Redesigning a nanobody against a plant peptidylprolyl isomerase

The starting design was a 121-residue nanobody set against a largely helical surface of a peptidylprolyl isomerase from a flowering plant. Every structure and change in binding described here is a computer prediction, not an experimental observation.

Target: MQREKGTEAVVAPLPASSHLCRRRHTSRCHRCRCSLSSQPLGVVAPLTVSFDIASGVEKESWDMSTPEKIEAAGKKKEDGNALFKAGKYARAAKRYEKAVKYIEYDSSFGEEEKKQAKALKVACNLNDAACKLKLKEYKQAEKLCTKVLELESRNVKALYRRAQAYIQLADLDLAEFDIKKALEIDPDNR

Starting nanobody: QVQLVETGGGSVQAGDSLTLSCAASERISSLKAIGWYRQVPGKEREPVAALHIDTGRTNYADSVEGRFTISRDNAKNTMYLRMSSLKPEDTAVYYCAAMDSGNSNGRFGYWGQGTQVTVSS

Here is the predicted structure of the unmutated complex.
Amino acid sequence: MQREKGTEAVVAPLPASSHLCRRRHTSRCHRCRCSLSSQPLGVVAPLTVSFDIASGVEKESWDMSTPEKIEAAGKKKEDGNALFKAGKYARAAKRYEKAVKYIEYDSSFGEEEKKQAKALKVACNLNDAACKLKLKEYKQAEKLCTKVLELESRNVKALYRRAQAYIQLADLDLAEFDIKKALEIDPDNR
Amino acid sequence: QVQLVETGGGSVQAGDSLTLSCAASERISSLKAIGWYRQVPGKEREPVAALHIDTGRTNYADSVEGRFTISRDNAKNTMYLRMSSLKPEDTAVYYCAAMDSGNSNGRFGYWGQGTQVTVSS
């Protein structure tokens, strides 16, 4: 489960034969030349269907426990932070979005786990919104800040970032709404 | 032109609830945003609640969050402000407002005449 950092790489698969044929779709058909000696094992997996989660690999992804989901979300958040510092905002945004997906359905989480998941969702959505502002994707930045405000209605960073998005979308009275609320909450942060 | 008419204001006691209504002369579903503002005499008008029509997203002033709810009914072409747990500090003239979807300035350009809400201790 280890790769450089973060998620387990690759896949697996196959016992067999071959490394040379590392079982990507392209190589599983390379057996034409050596068809006599080592046949692929039936790598069959209709690609379209395999990607639909119907294959047995998808059942393994349903096996993650709540602590594993929270840990995976935290690692993806760290990956996003590193990409953000490197100025790779589109890639950082994708990592933050993956982090949130691990923990978006938390109705079965315990109380401490819901608190941890909430904190991760807030941090990841705020950071994703910052990426979207850098990428000039202002409608998405507004949406992400709104998700944060649904969890923490007094989150001043989310209010200011949503106001920045509203200004660029030319929704000036909505931006003023957010700015005035932020000043009511923390009057010296201006 | 969007014409807005508020109703539902009145005098109530602290702790009571009151719902304001605002009928619009054009379809609310074609607006960009709707909102409620209030003004105490001698003070500037302040935002209370807003609803972005496309996304359904809301914003509330910190002083009313958790107590007030903005909503709309497209079939009746009416927006609402449900105010609960009212306090004397909520005493004000309340205005509904609308932002036209074609407005390039992003300002609430249409306003009602206002309705008085008075909350006694």

Numbering runs sequentially along each chain, not by an antibody scheme. Every target residue mentioned is numbered 142 or higher, so lower numbers belong to the nanobody.

The nanobody's Y37, P47, A50 and N59 gathered around the target's F177, while A33 and H52 lay against L174. In CDR3, G106 formed backbone hydrogen bonds with the target's A170, L172 and D173, and R107 and F108 also held D173. Further salt bridges joined nanobody K32, R57, D62 and E65 to target D171, E142, R154 and K181, respectively.

Round 1. Changing H to R at position 52 in CDR2 and S to P at position 104 in CDR3 had a positive predicted effect. R52 kept histidine's packing on the target's L174 and added a salt bridge to D171, while P104 grazed A170, where serine had made no steady contact. Arginine plausibly suits this acidic neighborhood, though either change could have helped. The pair became part of the working design.

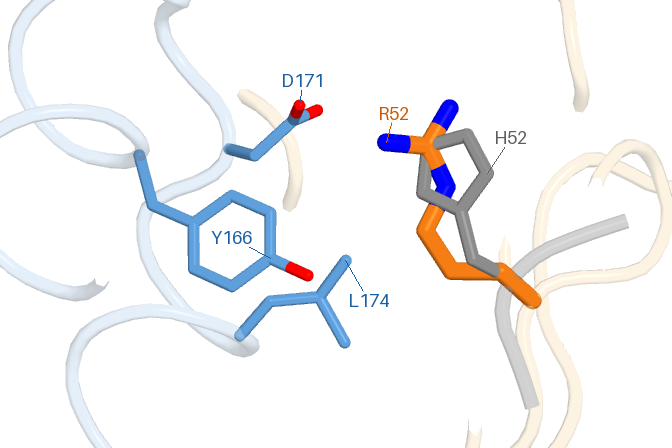
H to R at position 52 near target Y166, D171 and L174, with the old side chain gray, the new one orange and target residues blue. Each close-up shows one of several predicted models, with close polar atoms joined by dashes; the text goes by what most predictions agree on, which may be fewer bonds.

Round 2. Four changes came together: R to K at position 57, N to S at 105, G to S at 106 and F to H at 108. The predicted effect was strongly negative, and the variant could not be placed reliably. R57 had paired with the target's E142, N105 had brushed the A170–L172 loop, and G106 and F108 had hydrogen-bonded there and to D173. Disturbing that grip may explain the result.

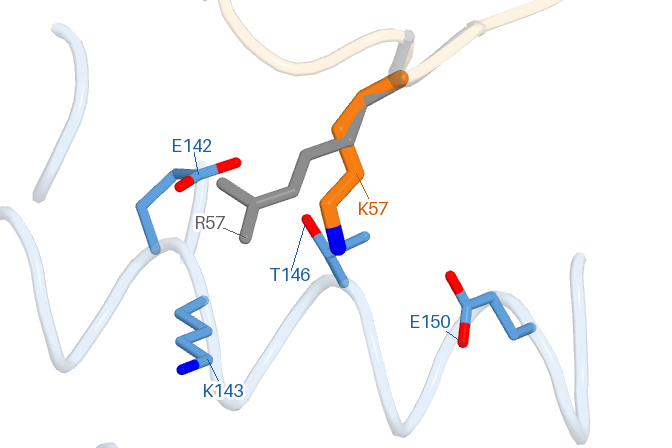
R to K at position 57, laid onto the earlier pose, near target E142, K143, T146 and E150.

Round 3. A strongly negative predicted effect followed A to L at position 50, R to I at 57, N to S at 59 and F to D at 108. No dependable pose emerged. A50 and N59 had flanked the target's F177, R57 had reached E142, and F108 had rested on D173. An aspartate beside D173 could cause repulsion, but it was only one suspect.

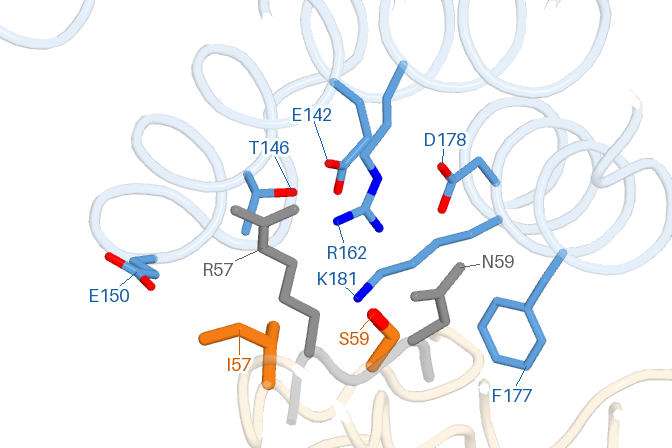
N to S at position 59 and R to I at 57, with target E142, T146, R162, F177 and D178.

Round 4. On its own, M to I at position 99 in CDR3 produced a large positive predicted effect. Methionine had skimmed the target's D173, and isoleucine only skimmed L174. Elsewhere, R52 left D171 for a salt bridge to E142 and a hydrogen bond to Y166, R57 let go of E142, and N59 gained a hydrogen bond to K181. The branched side chain may have helped by resettling its neighbors, and it was kept.

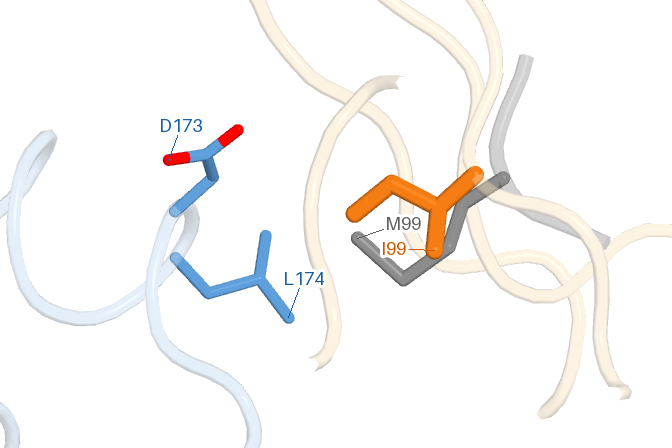
M to I at position 99, beside target D173 and L174.

Round 5. The change was N to D at position 105, and its predicted effect was negative. N105 had by now formed a backbone hydrogen bond with the target's L172, whereas D105 only brushed A170 and L172. Losing that bond probably mattered in this setting.

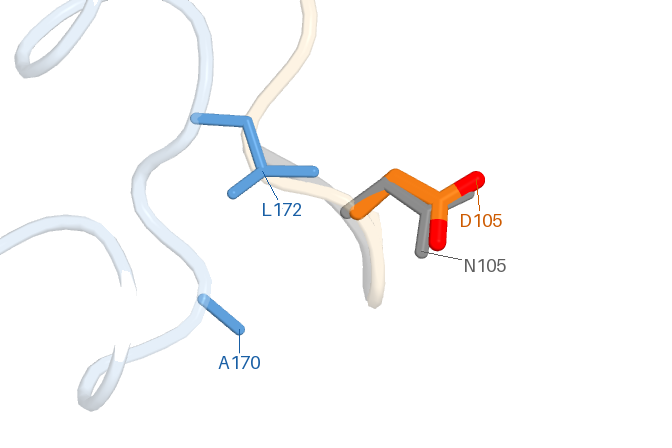
N to D at position 105, beside target A170 and L172.

Round 6. For R to Y at position 52 with R to H at 107, the predicted effect was negative. Y52 still packed on the target's L174 but lacked arginine's links to E142 and Y166. H107 kept its packing, trading the salt bridge to D173 for a hydrogen bond. Removing two positive charges from an acidic surface likely outweighed I99's closer contact with L174.

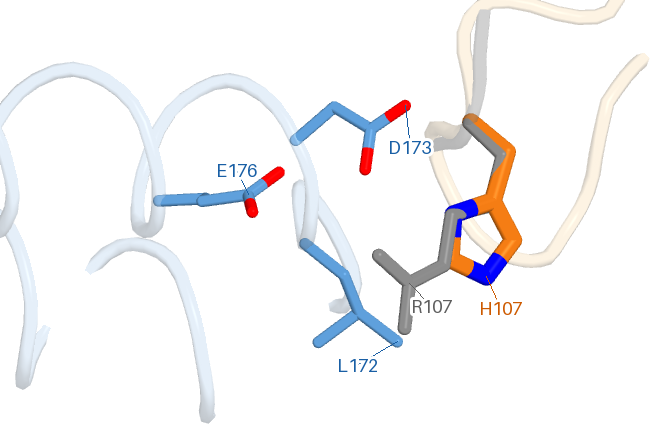
R to H at position 107, with target L172, D173 and E176.

Round 7. Pairing P to E at position 104 with R to A at 107 gave a strongly negative predicted effect. The pose became uncertain. P104 had only grazed the target's A170, but R107 had covered L172 and paired with D173. Alanine is too short to do either, and glutamate may have added repulsion.

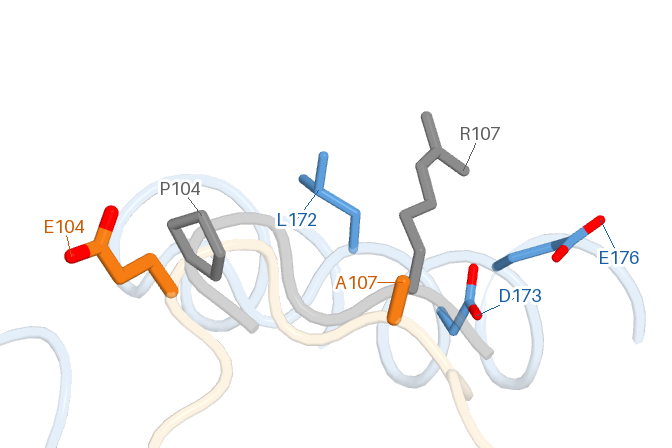
R to A at position 107 and P to E at 104, with target L172, D173 and E176.

Round 8. With S to Y at position 101 in CDR3, the predicted effect was strongly negative. Neither side chain steadily touched the target, yet the hydrogen bonds from R52 to target Y166 and from N59 to target K181 disappeared. The bulky ring may have acted indirectly; the contacts do not show how.

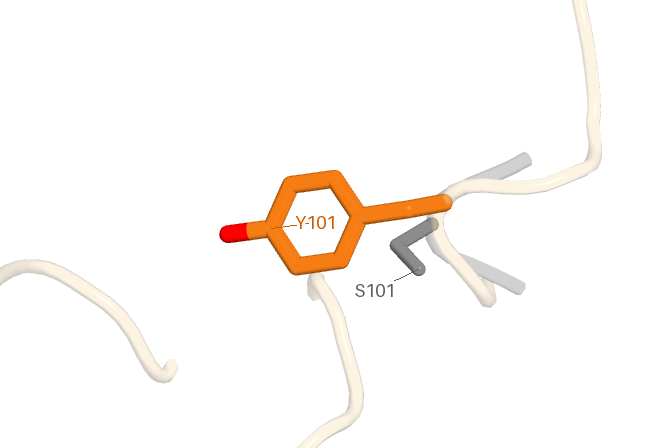
S to Y at position 101, with no target residue close enough to draw.

Round 9. The predicted effect of A to V at position 50, T to V at 55, R to S at 57 and N to D at 105 was positive. V50 reached the target's L174 as well as F177, and I99 now packed on L174 too. Position 55 stayed out of contact, while S57 gave up a salt bridge to E150 and most of its contact with T146. Unlike in round 5, D105 retained the backbone bond to L172. Fuller hydrophobic packing is a plausible, though not isolated, cause. All four entered the working design.

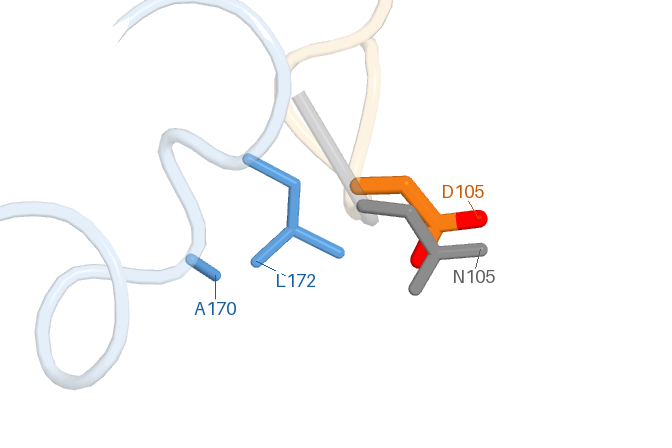
N to D at position 105, next to target A170 and L172.

Round 10. Combining A to V at position 33, V to A at 50, R to H at 52 and I to L at 99 had a negative predicted effect. V33 in CDR1 gained contact with the target's L174 and L99 maintained it, but A50 lost it. H52 packed on Y166 and L174 without arginine's salt bridge or hydrogen bond. The new packing apparently could not offset those losses.

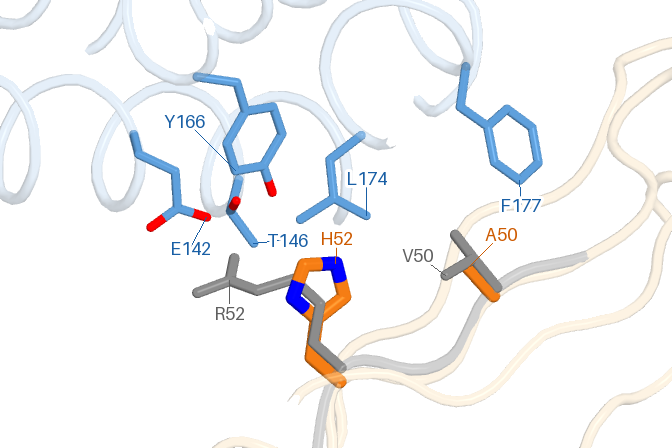
R to H at position 52 and V to A at 50, with target E142, Y166, L174 and F177.

Round 11. This round made V to A at position 50, D to G at 54, I to R at 99 and D to G at 105, with a large negative predicted effect. Positions 50 and 99 both left the target's L174, and R99 paired with D171, which K32 released. G105 lost the backbone bond to L172, while position 54 remained out of contact. Swapping salt-bridge partners seems poor compensation for lost packing.

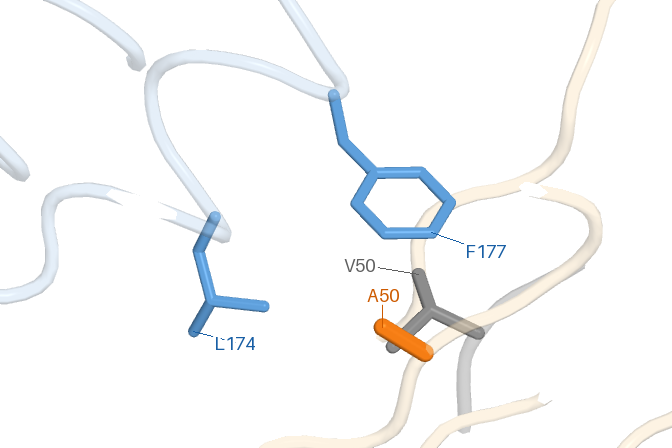
V to A at position 50, with target L174 and F177.

Round 12. The single change I to P at position 99 was strongly negative in its predicted effect. Packing on the target's L174 vanished, as did D105's backbone bond to L172. Proline's constrained backbone may have reshaped CDR3.

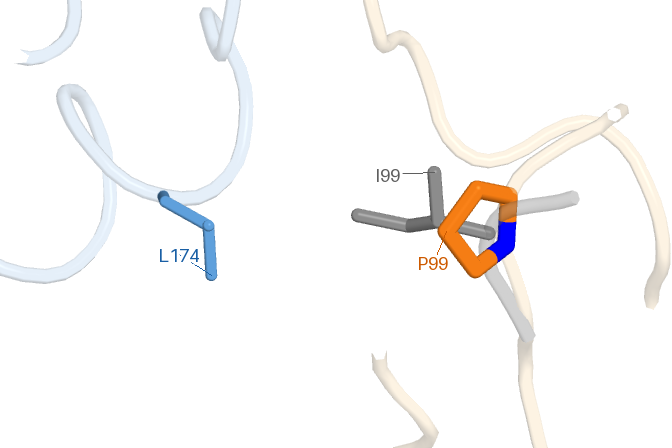
I to P at position 99, beside target L174.

Round 13. R to F at position 52 and G to L at 106 together had a sharply negative predicted effect. No trustworthy pose was found. Phenylalanine cannot reproduce R52's polar bonds to the target's E142 and Y166, and leucine may have crowded the spot where G106 bonded to the backbone of A170 and D173.

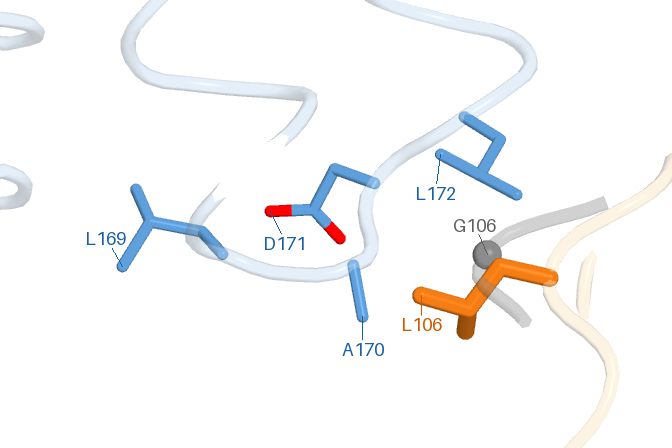
G to L at position 106, laid onto the earlier pose, with target L169, A170, D171 and L172.

Round 14. After D to E at position 105 and R to K at 107, the predicted effect was neutral. E105 kept the backbone bond to the target's L172 and added packing there. K107 still lay on L172 and D173 but lost the salt bridges to D173 and E176. Either gain and loss cancelled or those bridges mattered little, and the working design stayed as it was.

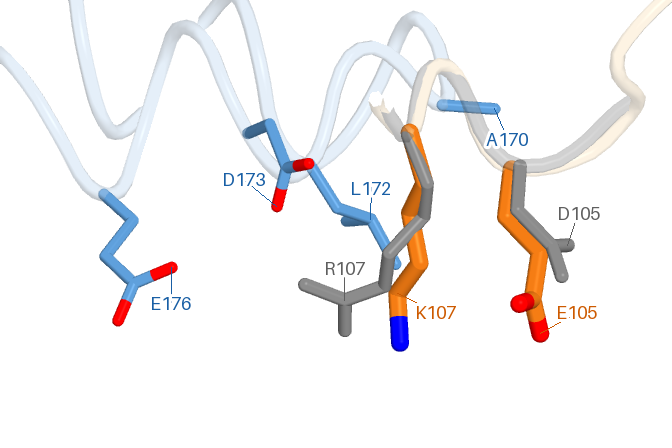
R to K at position 107 and D to E at 105, with target A170, L172, D173 and E176.

Round 15. The changes were R to N at position 52, N to W at 59, D to L at 105 and G to H at 106; the predicted effect was strongly negative. N52 kept only the bond to the target's Y166, and W59 stayed on F177 but lost D178 and K181. H106 made new hydrogen bonds around L169 to D171, yet the backbone-to-backbone pairing at 105 and 106 was gone. Those new bonds seemingly could not replace the old arrangement.

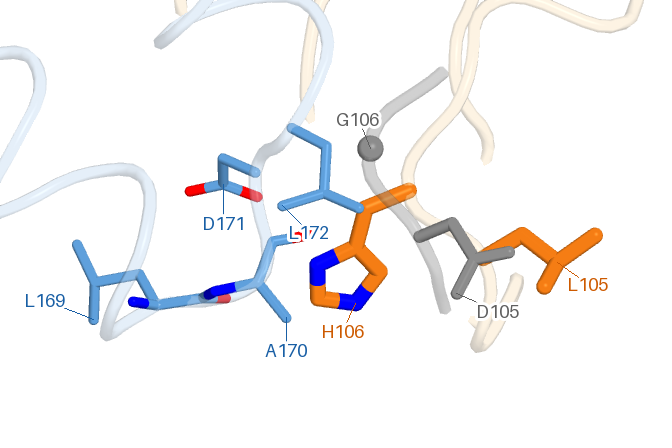
G to H at position 106 and D to L at 105, with target L169, A170, D171 and L172.

Round 16. A negative predicted effect came from D to G at position 54, I to R at 99, P to Y at 104 and D to G at 105. R99 again exchanged the target's L174 for D171, G54 and Y104 made no steady contact, and backbone bonds to A170 and L172 were lost. The setback was smaller than in round 11, perhaps because V50 remained, though position 104 also differed.

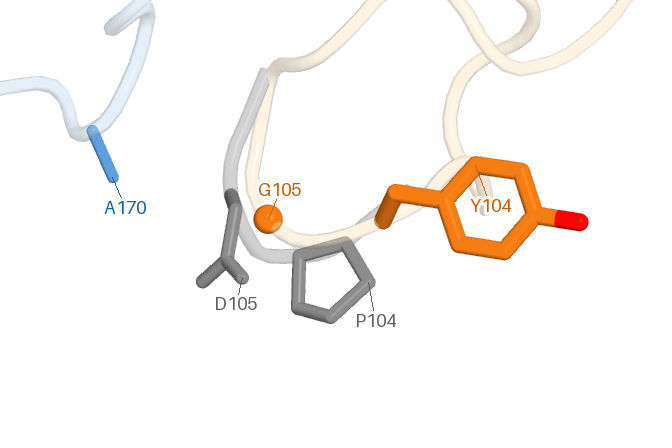
D to G at position 105 and P to Y at 104, near target A170.

Round 17. Tried alone, N to S at position 59 had an essentially neutral predicted effect. Serine still packed on the target's F177 and hydrogen-bonded to R162 instead of D178 and K181, while V50 slipped off L174. Either small polar residue appears workable here, and N59 was retained.

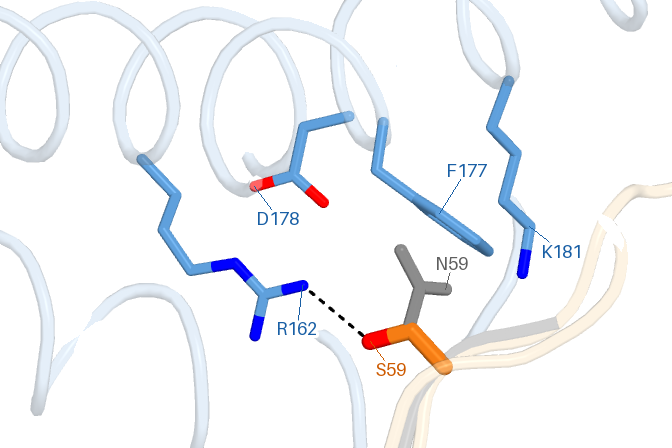
N to S at position 59, with target R162, F177, D178 and K181.

Round 18. For R to A at position 107 plus F to D at 108, the predicted effect was strongly negative. The variant had no reliable placement. Both original residues had packed on the target's D173, and R107 had also paired with it and E176. Shrinking both while adding negative charge probably undermined that hold.

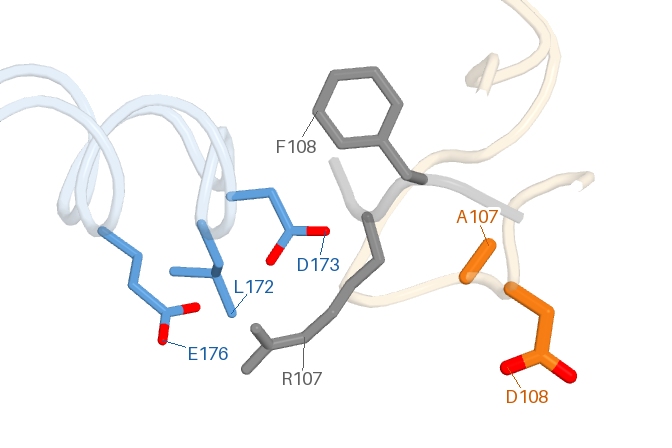
R to A at position 107 and F to D at 108, laid onto the earlier pose, with target L172, D173 and E176.

The best design overall came from round 9, carrying the changes of rounds 1, 4 and 9. Its predicted binding was far better than the start's, and its interface was modelled with confidence.

Final nanobody: QVQLVETGGGSVQAGDSLTLSCAASERISSLKAIGWYRQVPGKEREPVAVLRIDVGSTNYADSVEGRFTISRDNAKNTMYLRMSSLKPEDTAVYYCAAIDSGNPDGRFGYWGQGTQVTVSS

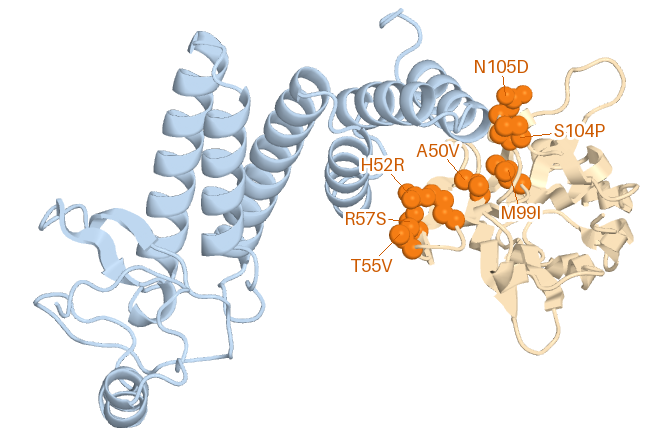
The final complex, with the target pale blue, the nanobody pale orange and side chains that differ from the start as orange spheres.

Against this target, the predictions favor modest hydrophobic side chains around L174 and F177: valine at nanobody position 50 and isoleucine at 99, the clearest single gain. They favor arginine at 52, which can pack on L174 while reaching the target's E142 and Y166, and a small polar residue at 59. Nanobody K32, P47, D62 and E65 went untested but supplied contacts in both the starting and final designs.

They also favor a CDR3 whose backbone pairs with the target's A170, L172 and D173. That meant glycine at 106, a long basic side chain at 107 and phenylalanine at 108, although these were only varied alongside other changes. At 105, keeping the backbone bond seemed to matter more than the choice among N, D and E. The predictions argue against proline at 99 and tyrosine at 101 and, less directly, against arginine at 99, bulk at 106, alanine at 107 and negative charge at 108.